# Reading mutations in a minibinder against ribosomal protein bS16

The target is bS16, a protein of the small ribosomal subunit in Pseudomonadota: MALKIRLSRGGSKKRPYYHIVVADARSPRDGRFLERVGAWDPMLPKDKPRVKLNEDRIQHWLNQGAQPTDRVLRFLDAAGLKKRPARNNPHKGEPGKKAQERIAAAKQAAEDAKAAEASA

The starting binder is a helical design of 92 residues: SEEAERIFIMMYIILLRILEERREEVERLRKSELDKLDAADYLEMMLADGVEEMARKQGMEEILELHRKLMESEELREDMREAMYQAVFIDQ

Backbone model:
Amino acid sequence: MALKIRLSRGGSKKRPYYHIVVADARSPRDGRFLERVGAWDPMLPKDKPRVKLNEDRIQHWLNQGAQPTDRVLRFLDAAGLKKRPARNNPHKGEPGKKAQERIAAAKQAAEDAKAAEASA
Amino acid sequence: SEEAERIFIMMYIILLRILEERREEVERLRKSELDKLDAADYLEMMLADGVEEMARKQGMEEILELHRKLMESEELREDMREAMYQAVFIDQ
Repeated sequence: MALKIRLSRGGSKKRPYYHIVVADARSPRDGRFLERVGAWDPMLPKDKPRVKLNEDRIQHWLNQGAQPTDRVLRFLDAAGLKKRPARNNPHKGEPGKKAQERIAAAKQAAEDAKAAEASA
Repeated sequence: SEEAERIFIMMYIILLRILEERREEVERLRKSELDKLDAADYLEMMLADGVEEMARKQGMEEILELHRKLMESEELREDMREAMYQAVFIDQ
């Protein structure tokens, strides 16, 4: 059984909230899970903890071979539970020249599509 | 490649429609004071949710396939994360 530690969307449509869950890799993202081991509430005020981790349970599942997704791994790294390896991606918070050109082209294409709809 | 650019453009247009549909959620995100990485994580989840909802309502499997191809490419995924951030926080 391939186990993942991943985010599962909860809360309401107007106020989403994320559970951090251990689940079979084959299970739907928001479906069945084995254990809830934390939460991420991005909408809390900045002076409140937005991430809650059950560290003992997460460590247990890591020891059992559960693989965190990249998003969860960021939370674990910040808490000191598991290091996130350095990426070979040069996009460390800044877009490169190619990325800027790709994004600009997409924005232009979207503007052109909108203009075409307006003149029809 | 040309296929990669086409995928990105199509997904960007889909993104803009999702953001318009979810205006109230987007406005809450703007007020949330999330840092850039957390905002990008949130927007990536919003895009996934919006694609699934749009495909289900319209029966358009090609939208799901476009999203899958975007997410399989680390380069396209990272560029879309930046594009989403700009669309919500810069281009306003």

The site is rich in arginine and lysine. Binder helix 2 lies across target Leu7, Tyr18, Trp40, Pro42 and Met43, bordered by Arg9, Arg29, Arg71 and Arg74. Binder helices 1 and 4 meet the target helix that carries Arg102, Ile103 and Ala106.

All structures and effects described here come from computation, not from experiment. Each variant is built on and compared with the working design, meaning the best so far.

## R28V and E82L

Q: What happens when two charged residues become hydrophobic?

A: Predicted affinity is about the same. Binder Val28 still touches target Lys14 and Met43 but loses the hydrogen bond to the Lys14 backbone. Binder Leu82 rests on target Pro95 and Ile103, as the glutamate does.

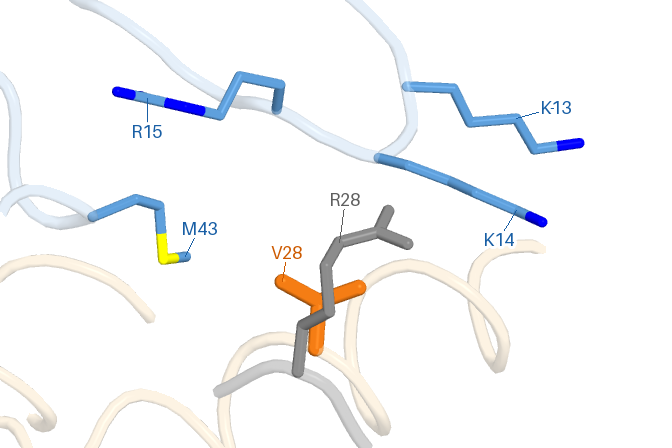
R28V is shown near target Lys14 and Met43, with the old side chain gray, the new one orange and target residues blue. Dashes in these pictures mark polar contacts in a single prediction; a bond that most other predictions lack is treated as absent in the text.

## E25K and Y42R

Q: How does the site respond to two more basic side chains?

A: The predicted effect is negative. Binder Lys25 loses the salt bridge to target Arg9, Arg42 gives up the tyrosine's packing against target Tyr18 and Trp40, and the binder shifts. Either loss could be responsible.

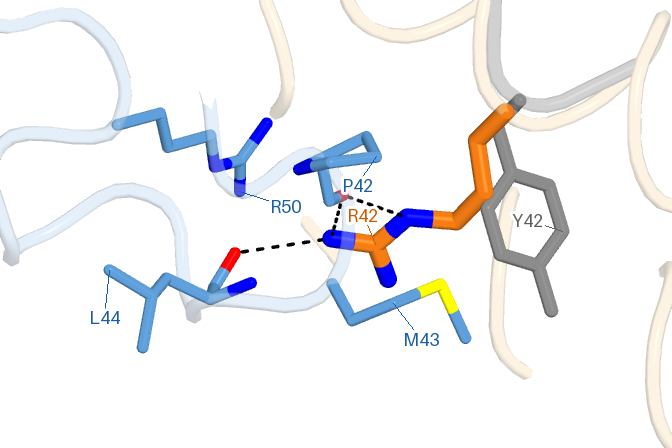
Y42R appears near target Pro42 and Met43, with the old binder laid onto the new pose.

## L37R and D91N

Q: What if one position gains a positive charge and another sheds a negative one?

A: Little change in affinity is expected. Binder Arg37 sits against the like-charged target Arg74, and Asn91 forfeits the salt bridge to target Lys107, so both positions appear tolerant.

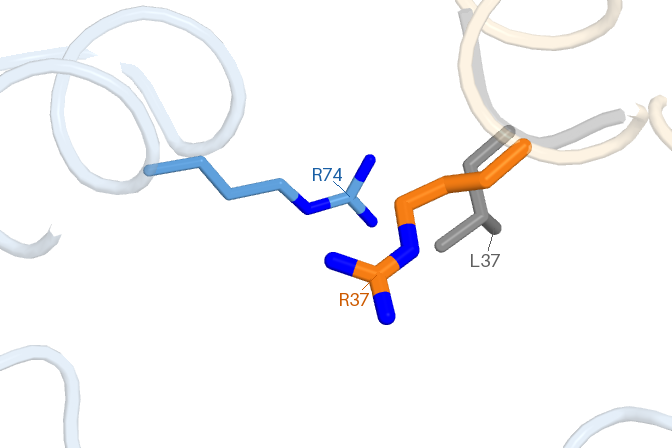
L37R is shown beside target Arg74.

## L16M and D49E

Q: Do slightly longer side chains matter here?

A: The predicted effect is neutral. Binder position 16 only grazes target Ala110 either way. Binder Glu49 keeps the salt bridge to target Arg9 but loses the one to Arg29.

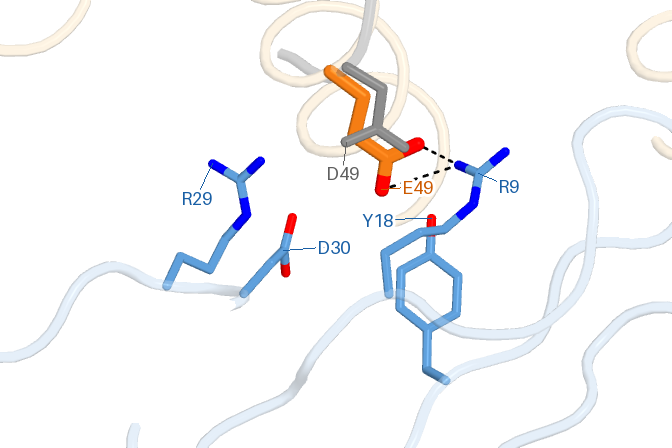
D49E is drawn with target Arg9, Tyr18, Arg29 and Asp30.

## F8P and Y42W

Q: What do a proline and a larger aromatic ring do together?

A: Predicted affinity is far lower, and the binder cannot be placed reliably. In the working design, Phe8 contacts target Arg102, Ile103 and Ala106, while Tyr42 meets the patch around target Trp40. Proline may disrupt helix 1, or tryptophan may crowd that patch.

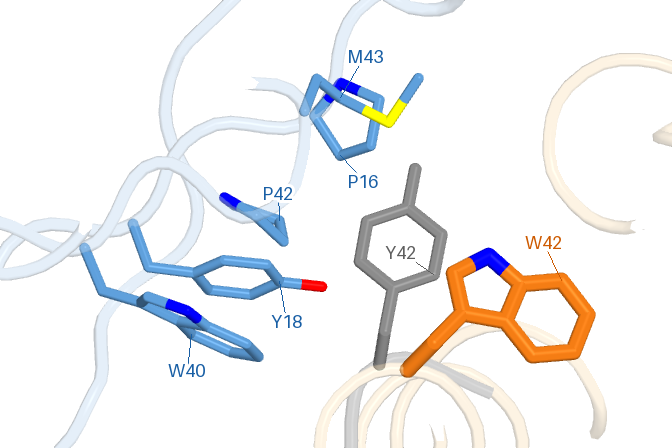
Y42W appears among target Tyr18, Trp40, Pro42 and Met43.

## E25Q and M45Y

Q: What follows from neutralizing an acid and adding a ring?

A: Predicted affinity holds steady. Binder Gln25 stays against target Pro16 without the Arg9 salt bridge, which suggests that bridge is dispensable. Binder Tyr45 retains the methionine's contact with target Leu7 and Tyr18, though not Arg29.

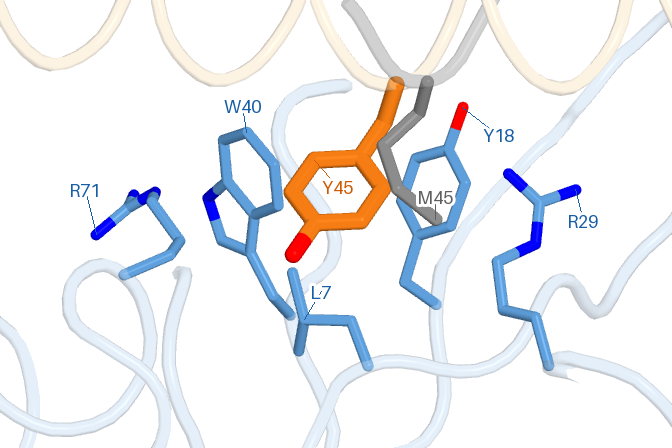
M45Y is shown with target Leu7, Tyr18 and Arg29.

## R22W, D41F and A83Y

Q: How do three new aromatics fare?

A: They are expected to reduce affinity sharply, and no trustworthy bound arrangement emerges. They replace binder Arg22 near target Arg9, Asp41 paired with target Arg74, and Ala83 against target Ile103. Crowding is plausible, but no single mutation can be blamed.

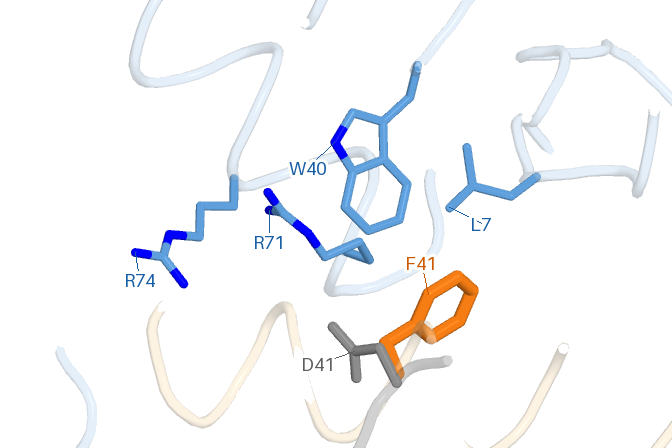
D41F is drawn with target Leu7, Trp40, Arg71 and Arg74.

## E5Q and E44D

Q: What comes of conservative changes to two glutamates?

A: Affinity is predicted to stay much the same. Binder Gln5 drops the salt bridge to target Arg102, apparently at little cost, and position 44 has no consistent partner before or after.

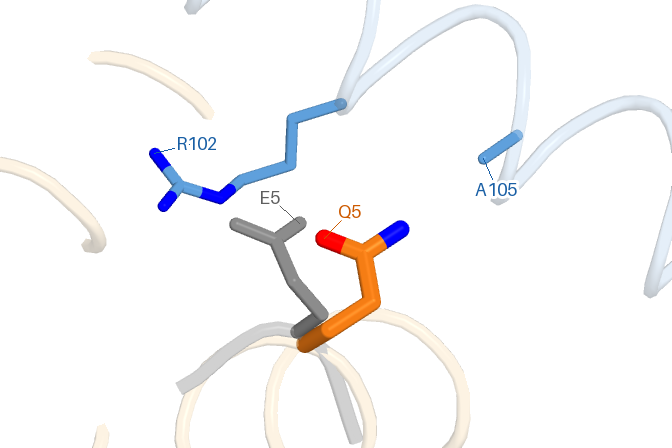
E5Q appears near target Arg102 and Ala105.

## S32A, A48E and D49E

Q: What if D49E returns with a neighboring acid and an alanine?

A: The predicted effect is positive, and this variant becomes the working design. Binder Glu48 forms a salt bridge with target Arg29, which alanine scarcely reaches. Binder Glu49 keeps target Arg9 and adds a hydrogen bond to Tyr18. Binder Ala32 gains packing against target Met43 while preserving its backbone hydrogen bond to Arg50.

Since the earlier variant containing D49E is neutral, the gain probably involves the other mutations. Binder Glu48 may take over the arginine that Glu49 leaves free.

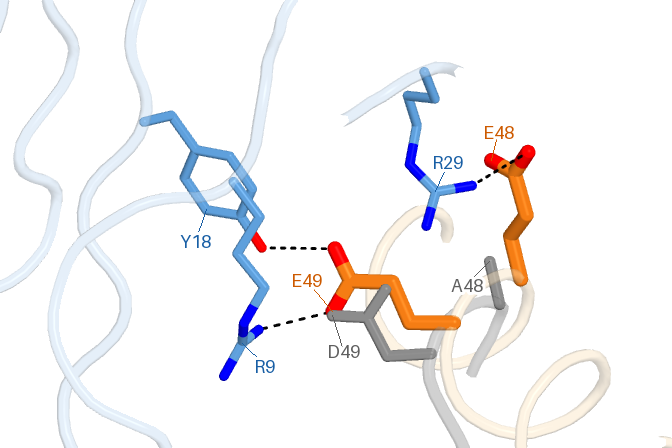
D49E and A48E are shown with target Arg9, Tyr18 and Arg29.

## L37E and E72D

Q: What does an acid at 37 do alongside a shorter acid at 72?

A: Predicted affinity is essentially unchanged. Where leucine only brushes target Arg74, binder Glu37 bridges to target Arg74, Arg84 and Arg87; position 72 remains unengaged. The cost of shedding water may offset the new attraction.

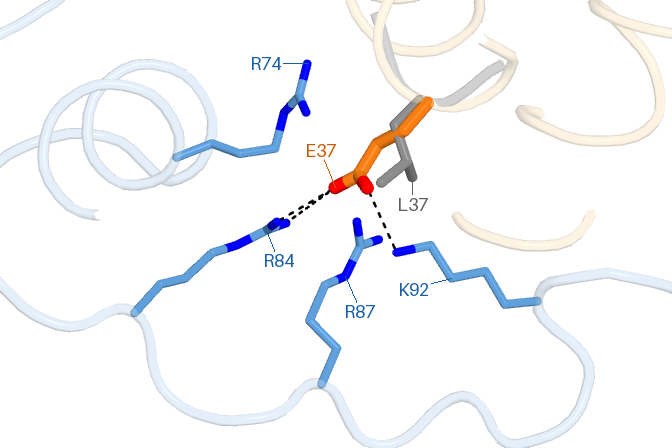
L37E is drawn with target Arg74, Arg84 and Arg87.

## E25Q and E33H

Q: What happens when these two acids are replaced?

A: The predicted effect is neutral. Binder Gln25 again loses the salt bridge to target Arg9, and His33 loses that to target Lys46. Neither pairing seems essential.

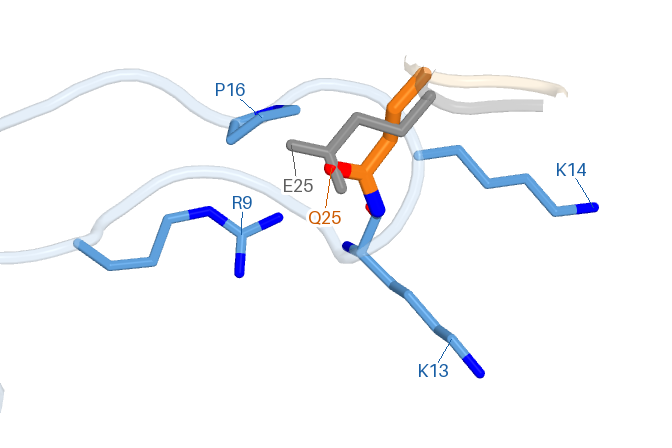
E25Q appears near target Arg9 and Pro16.

## I9V and D79Y

Q: How do a smaller hydrophobe and a new tyrosine affect binding?

A: No real change is expected. Binder Val9 preserves contact with target Ala106 and Ala109. Binder Tyr79 loses the salt bridge to target Arg102 but adds packing against Lys98, which may compensate.

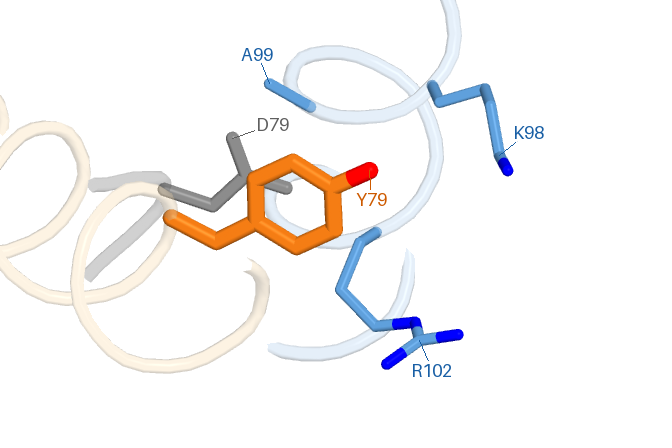
D79Y is shown with target Lys98, Ala99 and Arg102.

## E75Q and R77D

Q: What if helix 4 has one charge removed and another reversed?

A: Predicted affinity is lower. Binder Gln75 loses salt bridges to target Lys98 and Arg102, while Asp77 lacks the pairing with target Asp70 that Arg77 makes in the working design. Either or both may matter.

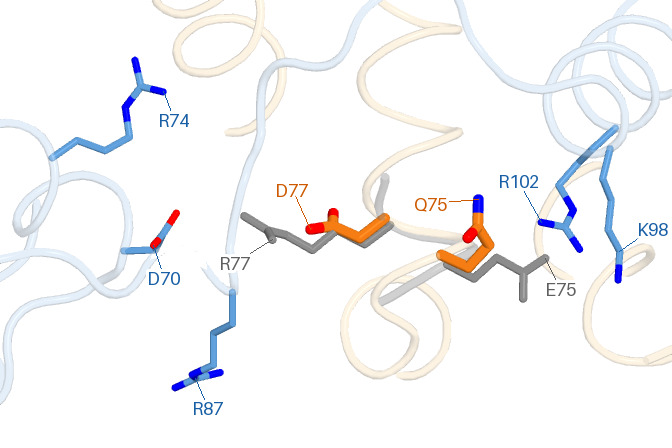
E75Q and R77D are drawn with target Asp70, Lys98 and Arg102.

## Y12M and E74I

Q: What do nonaromatic hydrophobes do at these positions?

A: Predicted affinity stays level. Binder Met12 keeps target Ala106 but lets go of Lys107 and Ala110, and Ile74 loses only a marginal contact with target Arg87. A new salt bridge from binder Arg17 to target Glu117 may offset this.

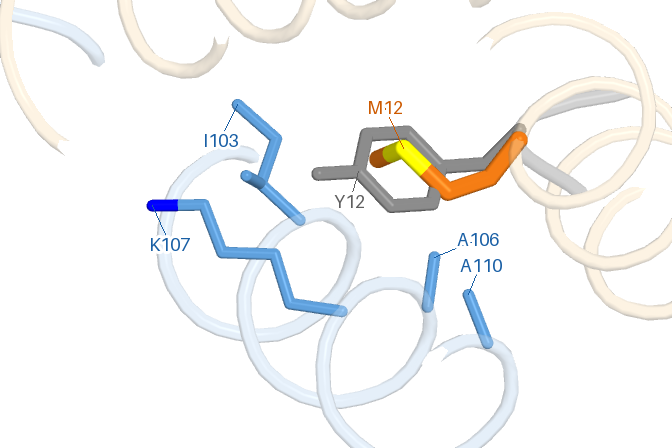
Y12M appears beside target Ala106, Lys107 and Ala110.

## F8L and D41L

Q: What happens when leucine replaces both a ring and an acid?

A: The pair is expected to enhance affinity and is carried into the working design. Binder Leu41 trades the aspartate's salt bridges to target Arg71 and Arg74 for packing against Leu7, Trp40, Arg71 and Phe75. Binder Glu44 now pairs with target Arg71, while Leu8 loses target Ile103.

Covering a nonpolar patch makes Leu41 the likelier contributor, although it is not tested alone. The earlier variant containing D41F cautions against assuming that any hydrophobe would do.

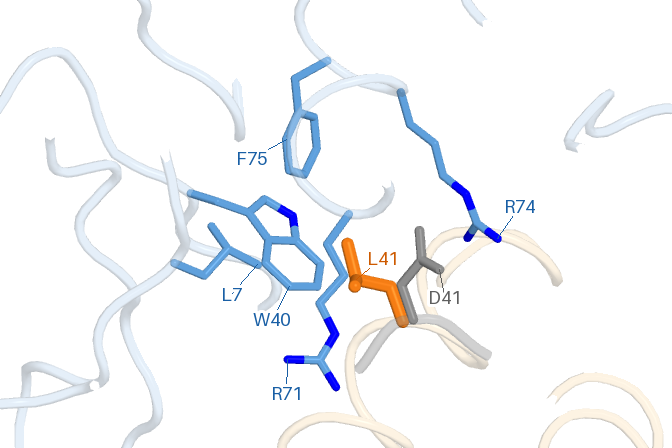
D41L is shown among target Leu7, Trp40, Arg71, Arg74 and Phe75.

## L34F and R77K

Q: How do two mutations within the same chemical classes fare?

A: The predicted effect is strongly negative. Binder Phe34 still touches target Pro42, but neighboring Glu33 loses its salt bridge to target Lys46. Binder Lys77 no longer pairs with target Asp70. A disturbed loop or lysine's shorter reach could contribute.

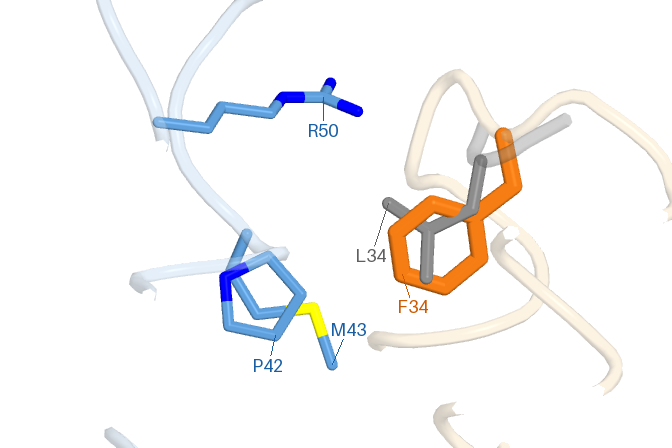
L34F is drawn with target Pro42, Met43 and Arg50.

## A32W and R77N

Q: What about a bulky ring at 32 and a neutral amide at 77?

A: This variant is expected to reduce affinity. Binder Trp32 contacts target Met43 and Leu44 and hydrogen-bonds to the Pro42 backbone, but loses the bond to Arg50 and seems to displace neighbors from Met43. Binder Asn77 gives up target Asp70, so the cause is ambiguous.

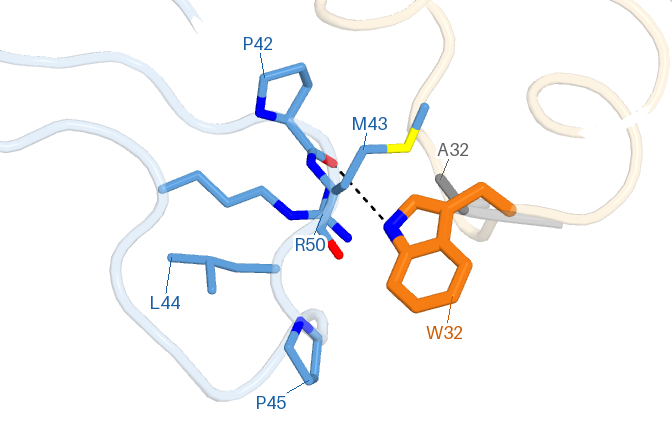
A32W appears near target Pro42, Met43, Leu44 and Arg50.

## L8F and R28M

Q: What if phenylalanine returns to 8 and methionine enters at 28?

A: Predicted affinity is higher, and the working design takes both mutations. Binder Phe8 regains target Ile103, and salt bridges return from binder Glu5 and Glu75 to target Arg102 and Lys98, respectively. Binder Met28 exchanges a hydrogen bond to the target Lys14 backbone for packing against that residue, and keeps Met43. Valine makes similar contacts in a neutral variant, so the restored ring may matter more.

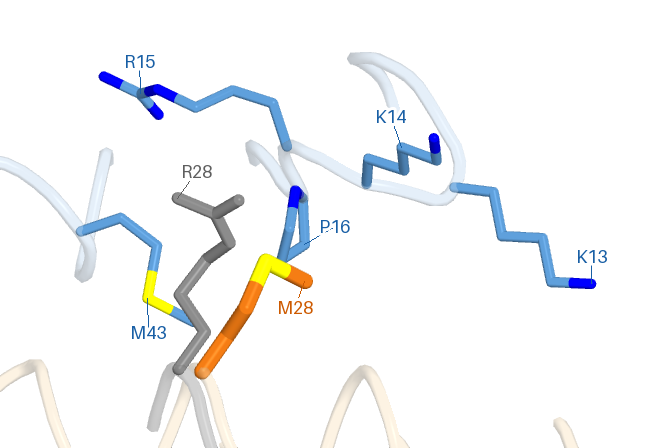
R28M is shown with target Lys14 and Met43.

## K36T and E52N

Q: What follows when two charges on helix 2 become short polar residues?

A: Predicted affinity is much lower. Binder Thr36 loses the lysine's hydrogen bond to the backbone of target Gly93, and Asn52 loses the salt bridge to target Arg29. Reach and charge may both count, and binder Arg77 also parts from target Asp70.

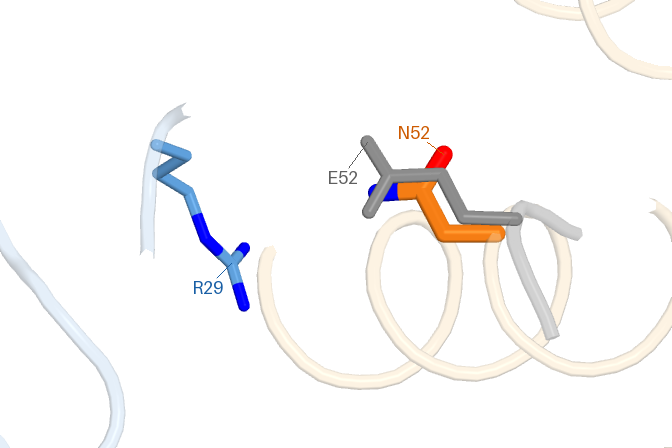
E52N is drawn beside target Arg29.

## What this target wants from a binder

The best design carries R28M, S32A, D41L, A48E and D49E, and its predicted affinity is far above that of the start: SEEAERIFIMMYIILLRILEERREEVEMLRKAELDKLDAALYLEMMLEEGVEEMARKQGMEEILELHRKLMESEELREDMREAMYQAVFIDQ

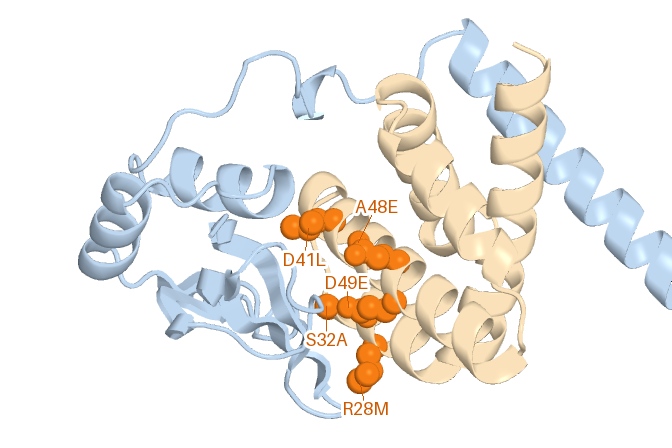
The final complex shows the target in pale blue and the binder in pale orange, with side chains that differ from the start as orange spheres.

The predictions favor a hydrophobic core on helix 2, with binder Leu41, Tyr42 and Met45 covering the patch around target Leu7, Tyr18 and Trp40. They also favor binder Met28 and a small Ala32 against target Met43, and binder Phe8 against target Ile103.

Around this core, they favor glutamates at binder positions 48, 49 and 52 facing target Arg9 and Arg29. Binder Leu34, Lys36, Glu75 and Arg77 appear worth keeping; every variant replacing Arg77 has lower predicted affinity. Salt bridges from binder positions 5, 25, 33, 37 and 91 seem optional.

The predictions discourage proline in helix 1, replacing binder Tyr42, and adding several bulky rings at once. Because the mutations come in groups, each of these single-position preferences remains an inference.